# Mutating a minibinder against a Streptomyces site-specific integrase

The target was a site-specific integrase from Streptomyces.

Target sequence: MLQGDAPERDLAAFVLPELGRLQDTGDQWAPYQLLDQDGVVVDPVRVFFAELQAEDKPASTVRSYGMDLLRWWRFLWALNIEWNRATRTDARDFIRWMQIANKPQRLH

Starting binder sequence: MSEEELAEELAEEIQEFVAELRRAPGGSPREKKKIVIEFARELRKSEAYKRLDERLKTFVLAFLVMLVNAVLKKAEEEEEEEEEERQ

A model of the two together, with the target as the first chain:
């Protein structure tokens, strides 16, 4: 019986699943949306993007935030955590993972 | 204290706030939204938030919105069910 024991995974080696995607809608009112693996829009991200639009953020900014949110969503899925039940520990681990992944990222 | 540690503390405050919001009896979705708006305003004024770079600020706000979204949607569903049952 497994104990659900990836709380201190080696974050440097952690690989996100290729689930979901950030879709360019072509619609200036909602230029991006986050889709889960079934092609269904992830609702809390849609709400967040609507708030960014209300603040008049440019589409490139929305896209950049969307890529981080896609990684967050994939991170939670890899850990079998529902997005609405994430804890402060999950956020801590994701924040640390972002810093690690960011250093070897596409700086070309 | 590093930016990462500040963001972790804010995530903890957010989780505690959401837990209290979830436990609060009887609040309408509108009342809960007002409480969330005030919390977000205070969060954005905090020294810890102001010291974060833009990516961490964005994550902190997204974390709040995602967790609160579930609480608010549940409150809306409960209000609709109660109205239907009272007819």
């Amino acid at each position: 019986m497994l104990q659900g024991d990836a709380p201190e995974r080696d974050l440097a080696a952690f690989v996100l699943p290729e689930l979901g995607r950030l879709q360019d809608t072509g619609d200036q009112w909602a230029p991006y949306q986050l889709l889960d693996q079934d092609g269904v829009v992830v609702d809390p991200v849609r709400v967040f993007f609507a708030e960014l639009q209300a603040e008049d953020k440019p589409a490139s900014t929305v896209r950049s935030y969307g890529m981080d949110l896609l990684r967050w969503w994939r991170f939670l899925w890899a850990l079998n955590i529902e997005w609405n039940r994430a804890t402060r520990t999950d956020a801590r681990d994701f924040i640390r993972w972002m810093q690690i992944a960011n250093k070897p990222q596409r700086l070309h | 204290m590093s930016e990462e540690e500040l963001a972790e503390e804010l995530a903890e405050e957010i989780q505690e706030f959401v837990a209290e919001l979830r436990r609060a009896p009887g609040g309408s979705p509108r009342e809960k939204k007002k409480i969330v708006i005030e919390f977000a305003r205070e969060l954005r004024k905090s020294e810890a938030y102001k010291r974060l770079d833009e990516r961490l600020k964005t994550f902190v706000l997204a974390f709040l919105v995602m967790l609160v979204n579930a609480v608010l949607k549940k409150a809306e569903e409960e209000e609709e069910e109660e109205e239907e049952e009272r007819q």

All structures and effects on binding were computed rather than measured, so they may be mistaken.

## Step 1: K73R

K73R was predicted to impair binding. On binder helix 4, K73 had formed a salt bridge with the target's D43. Arginine kept the positive charge, yet the binder could no longer be placed reliably, so there were no new contacts to explain the result. The starting design stayed.

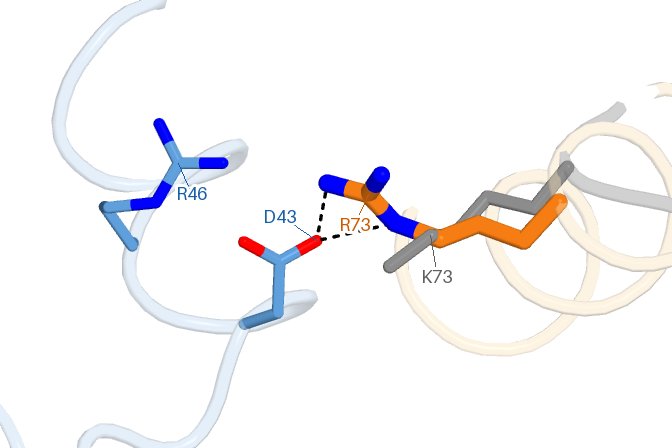
K73R near target D43 and R46, with the old side chain in gray, the new one in orange and target residues in blue. Dashes in these pictures mark polar contacts in a single prediction; some don't hold up in repeat predictions, and the text doesn't count them.

## Step 2: E8A + V65A

The calculation disfavored E8A + V65A, and the pair was dropped. E8, on binder helix 1, had touched target R92 and paired with R96, while binder V65 lay against target F48. The mutant's position was uncertain, but alanine was probably too short to replace those contacts.

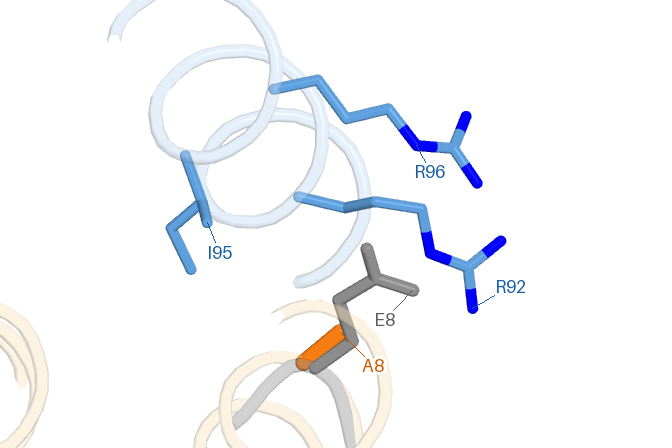
E8A beside target R92, I95 and R96.

## Step 3: M66W + L67Y

With M66W + L67Y, the design was predicted to bind far more weakly. On helix 4, M66 had nestled among target P44, W72 and W83, and L67 had met target N84. No dependable model of the complex emerged, perhaps because one or both rings lacked room. Neither was kept.

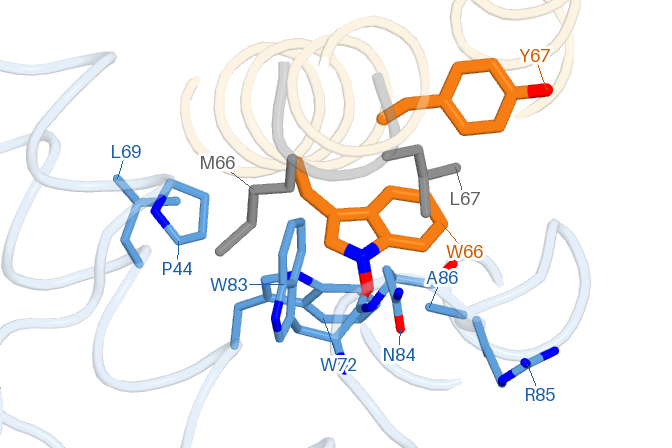
M66W + L67Y among target P44, W72, W83 and N84.

## Step 4: A70L

A70L was strongly disfavored by the calculation and discarded. The binder's small A70 had sat against W83 and N84 in a target loop. Leucine left the binding arrangement unresolved, suggesting that this spot could not accommodate a larger side chain.

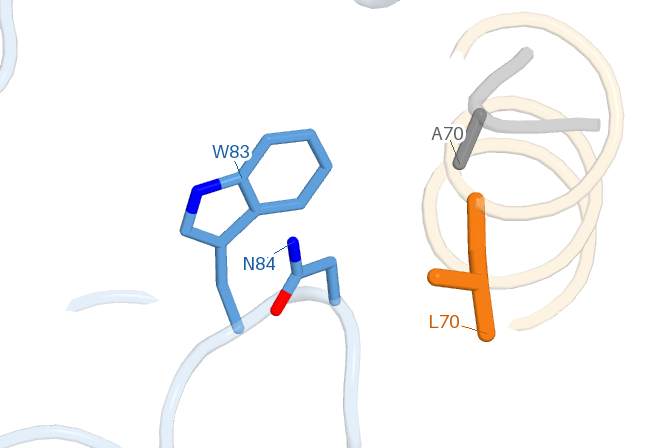
A70L next to target W83 and N84.

## Step 5: V65H + N69Y

V65H + N69Y was predicted to improve binding and became the best design so far. On helix 4, histidine preserved valine's contact with target F48. N69 had touched only target P44, whereas tyrosine also reached D43, V47 and W83 and hydrogen-bonded to D43. Nearby, binder M66 traded target W72 for V45, and binder K73 lost its salt bridge. Tyrosine's broad ring and polar tip plausibly suited this mixed surface, although neither mutation was tested alone.

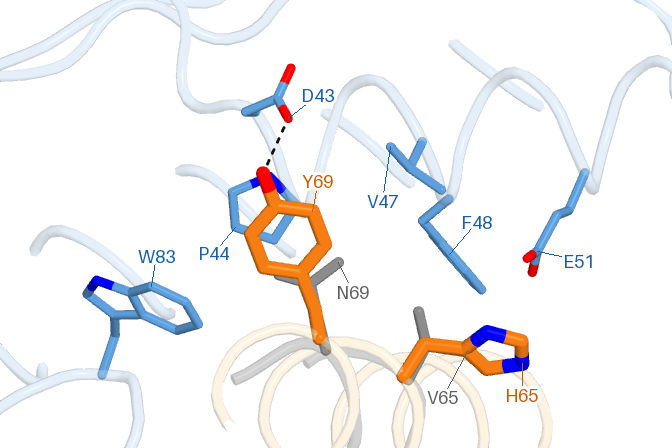
V65H + N69Y with target D43, P44, V47, F48 and W83.

## Step 6: F59I + A70I

Compared with that new design, F59I + A70I was predicted to bind much more weakly, and it was set aside. Binder F59 had filled a hydrophobic patch formed by target W72, A91, F94 and I95, while binder A70 rested on target W83. The mutant could not be positioned with confidence. Losing the ring, crowding the loop, or both could have been responsible.

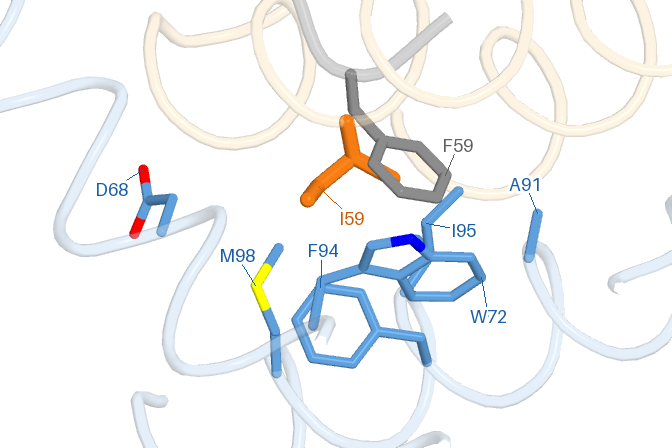
F59I facing target W72, A91, F94 and I95.

## Step 7: E4V

The calculation strongly favored E4V, which was carried forward. Near the start of helix 1, glutamate had lain against target I95 and Q99; valine leaned on R96 instead. Binder E8 gained a salt bridge to target R92, while binder E54 lost a hydrogen bond to target Y65. Removing a charge beside the hydrophobic I95 may have helped the helix settle.

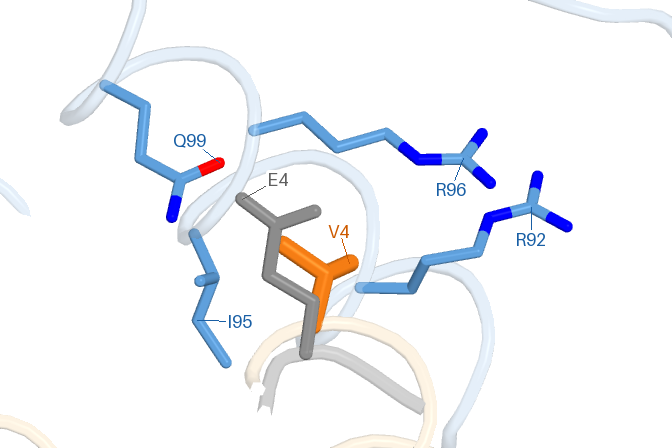
E4V near target R92, I95, R96 and Q99.

## Step 8: V4W + A62I

V4W + A62I was predicted to impair binding. Tryptophan left target R96 for I95, M98 and Q99. On helix 4, isoleucine added target Y65 and D68 to alanine's contacts with F48 and L69. However, binder E8 lost its salt bridges to target R88 and R92, so the extra bulk may have displaced useful interactions. The pair was not adopted.

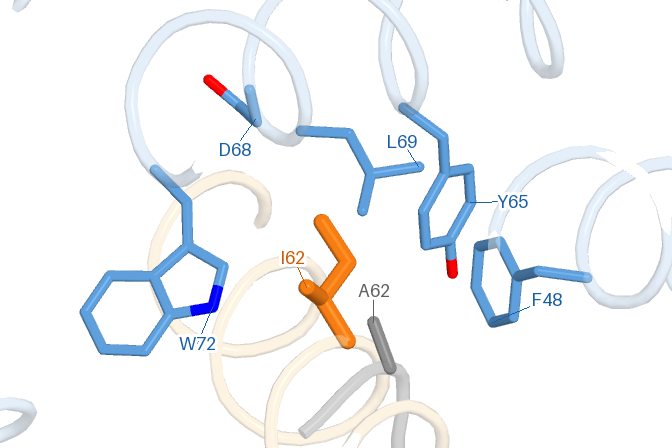
A62I among target F48, Y65, D68 and L69.

## Step 9: E12V + M66F

The design carrying E12V + M66F was predicted to bind far more weakly and went no further. On helix 1, valine still touched target R88 but could not reproduce glutamate's salt bridge. Phenylalanine kept methionine's neighbors and added target L69 and W72. Meanwhile, binder F63 lost target W72, and binder E8 lost its bridge to target R92. The new ring may have competed with F63, but the two mutations' effects could not be separated.

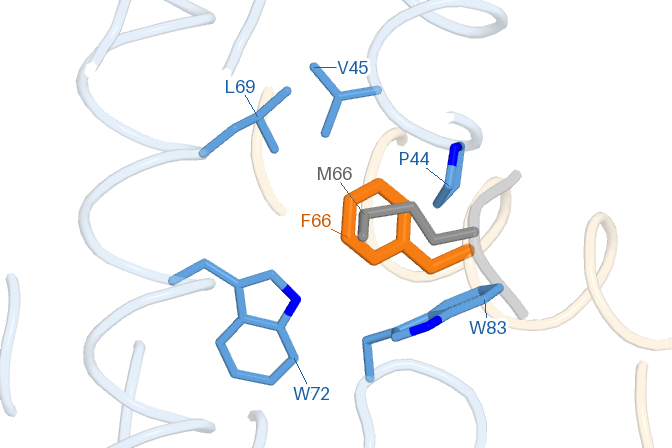
M66F with target P44, V45, L69, W72 and W83.

## Step 10: R55I + H65S

R55I + H65S was heavily disfavored by the calculation. R55, on binder helix 4, had formed a salt bridge with target D68, which isoleucine only grazed. Serine, like histidine, remained against target F48. The missing charge pair was a plausible cause, though the smaller residue at 65 could also have contributed. Both mutations were rejected.

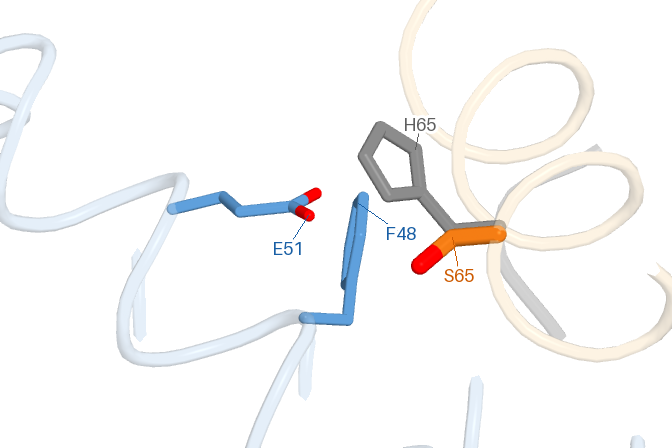
H65S beside target F48 and E51.

## Step 11: V4D + R55H

V4D + R55H was predicted to impair binding greatly, leaving the best design so far unchanged. Aspartate exchanged valine's contact with target R96 for I95 and a hydrogen bond to Q99. Histidine offered target D68 a hydrogen bond in place of a salt bridge, and binder E8 switched from target R88 and R92 to R96. Returning an acid to position 4 and giving up the charge at 55 could each have been costly.

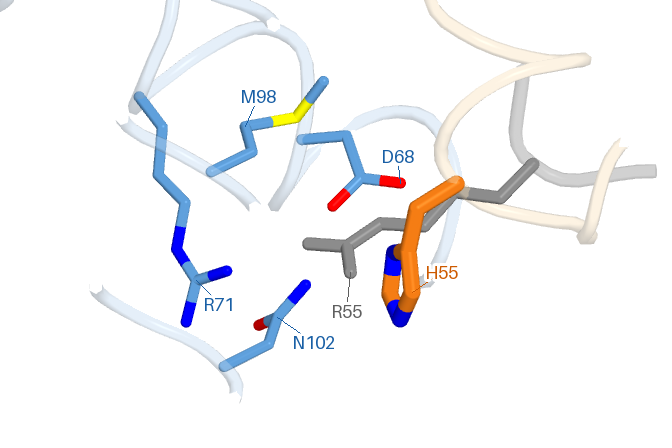
R55H near target D68, R71, M98 and N102.

## Step 12: E8D + M66L

The calculation disfavored E8D + M66L, so neither was retained. The shorter acid kept the salt bridge to target R88 but lost the one to R92. Leucine held on to target P44 and V45 but missed W83, which the longer, flexible methionine had reached. Reduced reach may have mattered, though the pair did not show at which position.

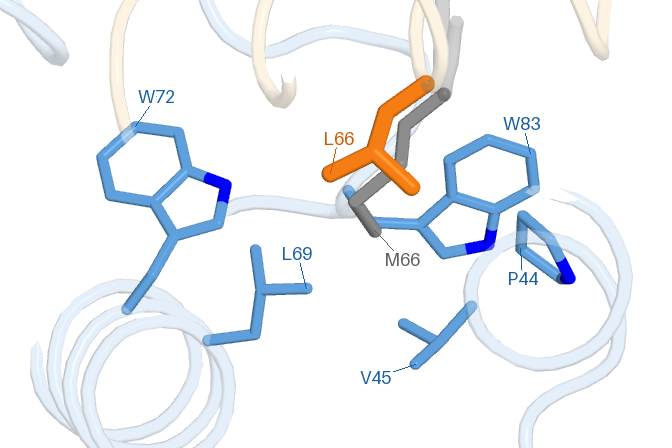
M66L with target P44, V45 and W83.

## Step 13: E12I + E54R

With E12I + E54R, the binder was predicted to bind much more weakly, and the pair was abandoned. Isoleucine touched target R88 without glutamate's charge pairing. Position 54 on helix 4 remained peripheral, brushing target S64 instead of Y65. Binder E8 also lost its bridges to target R88 and R92, so some of the penalty may have been indirect.

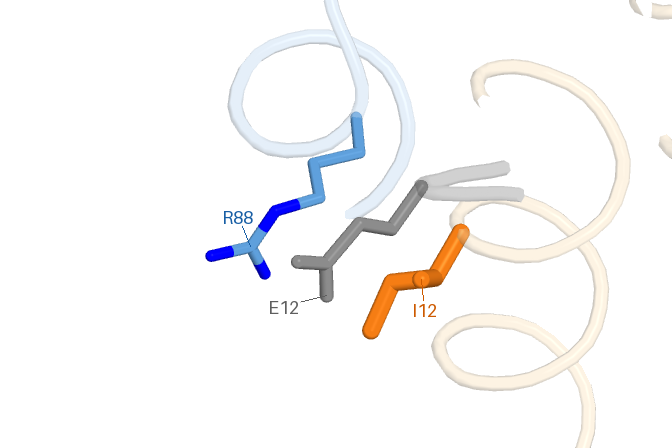
E12I next to target R88.

## Step 14: R55K

R55K was predicted to impair binding severely. Lysine preserved both the salt bridge to target D68 and the proximity to the positive R71, but it no longer lay snugly against D68. Charge alone was apparently insufficient, and arginine's longer reach and flat end group may have fitted better. Arginine stayed.

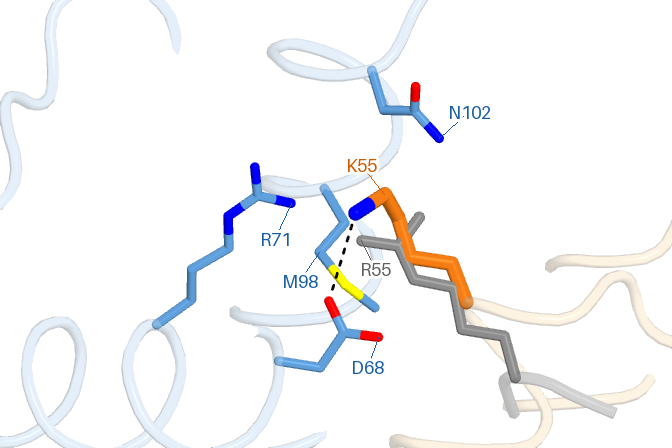
R55K beside target D68 and R71.

## Step 15: A11F + E12G

A11F + E12G was predicted to bind more tightly and became the best design so far. On helix 1, alanine had touched only target R88, while phenylalanine spread across R88, A91, R92 and I95. Glycine gave up the salt bridge to R88, and binder F59 shifted from target A91 to L69. Covering this helix with a ring may have outweighed the lost charge pair, but the gain belonged to the two mutations together.

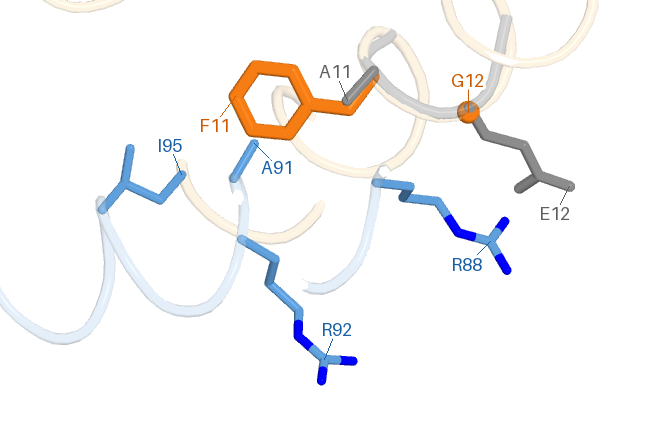
A11F + E12G facing target R88, A91, R92 and I95.

## Step 16: E8D + A62F

E8D + A62F was predicted to leave binding about the same and was not taken up. Aspartate lost the salt bridge to target R92, kept the one to R88 and added a backbone hydrogen bond there. Phenylalanine extended beyond target F48 to V45, L69 and W72, while binder F59 lost target L69 and binder M66 lost target V45. Gains and losses may have cancelled.

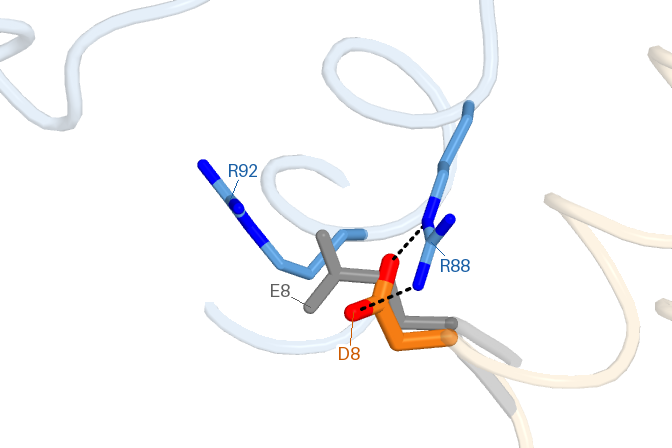
E8D with target R88 and R92.

## Step 17: F59T

F59T was strongly disfavored by the calculation, and phenylalanine remained. Threonine still met target F94 and I95 but fell short of L69 and W72. Binder T58 and A62 also lost target F48, and T58 lost its hydrogen bond to target Y65. A new hydrogen bond from binder R55 to target N102 evidently did not compensate. The ring appeared to anchor this stretch of helix 4.

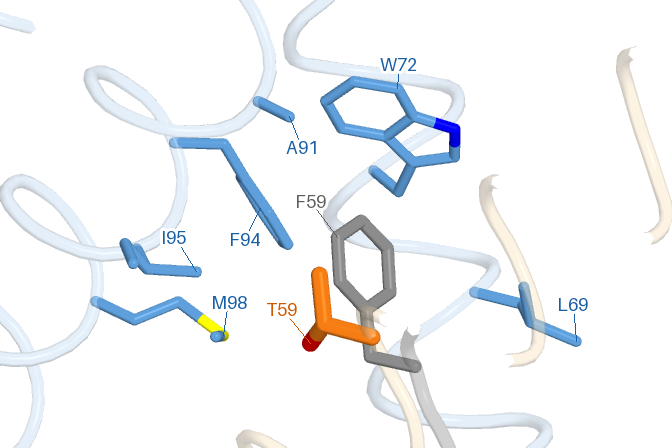
F59T among target L69, W72, F94 and I95.

## The design with E4V + A11F + E12G + V65H + N69Y

The best design overall came from step 15 and was predicted to bind far more tightly than the start, with a confidently modelled interface.

Final binder sequence: MSEVELAEELFGEIQEFVAELRRAPGGSPREKKKIVIEFARELRKSEAYKRLDERLKTFVLAFLHMLVYAVLKKAEEEEEEEEEERQ

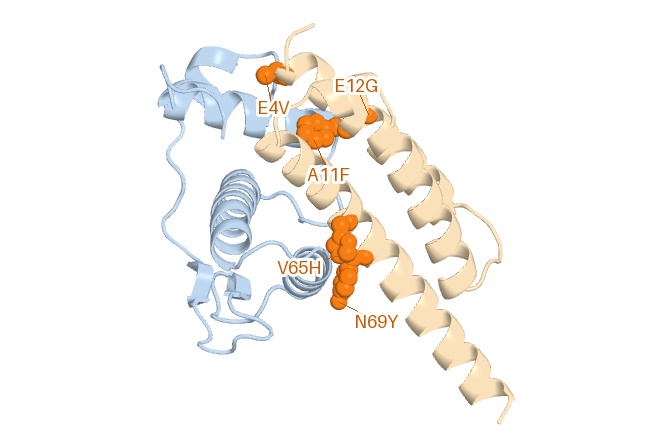
The final complex, with the target in pale blue, the binder in pale orange and side chains that differ from the start as orange spheres.

## What the predictions favored

On binder helix 1, the predictions favored a small nonpolar valine at 4, against target I95 and R96, and an aromatic F11, introduced with G12, over target R88 through I95. Binder E8 complemented target R88 and R92, whereas the salt bridge from position 12 was dispensable alongside F11.

On helix 4, single mutations gave the clearest preferences: arginine over lysine at 55 beside target D68, phenylalanine over threonine at 59 in the hydrophobic patch, and alanine over leucine at 70 against the target loop. Lysine also fared better than arginine at 73 in the starting design. H65 and Y69 were favored together, covering target D43, P44, V47 and F48. Binder F63 lay against target W72 and A91 but was never varied.

The calculations argued against shrinking F59, replacing R55 or enlarging A70. Every pair that replaced the flexible M66 was also disfavored, and pairs that enlarged A62 brought no gain. Reaching more of the target was not enough to improve predicted binding, perhaps because a larger side chain often took contacts away from its neighbors.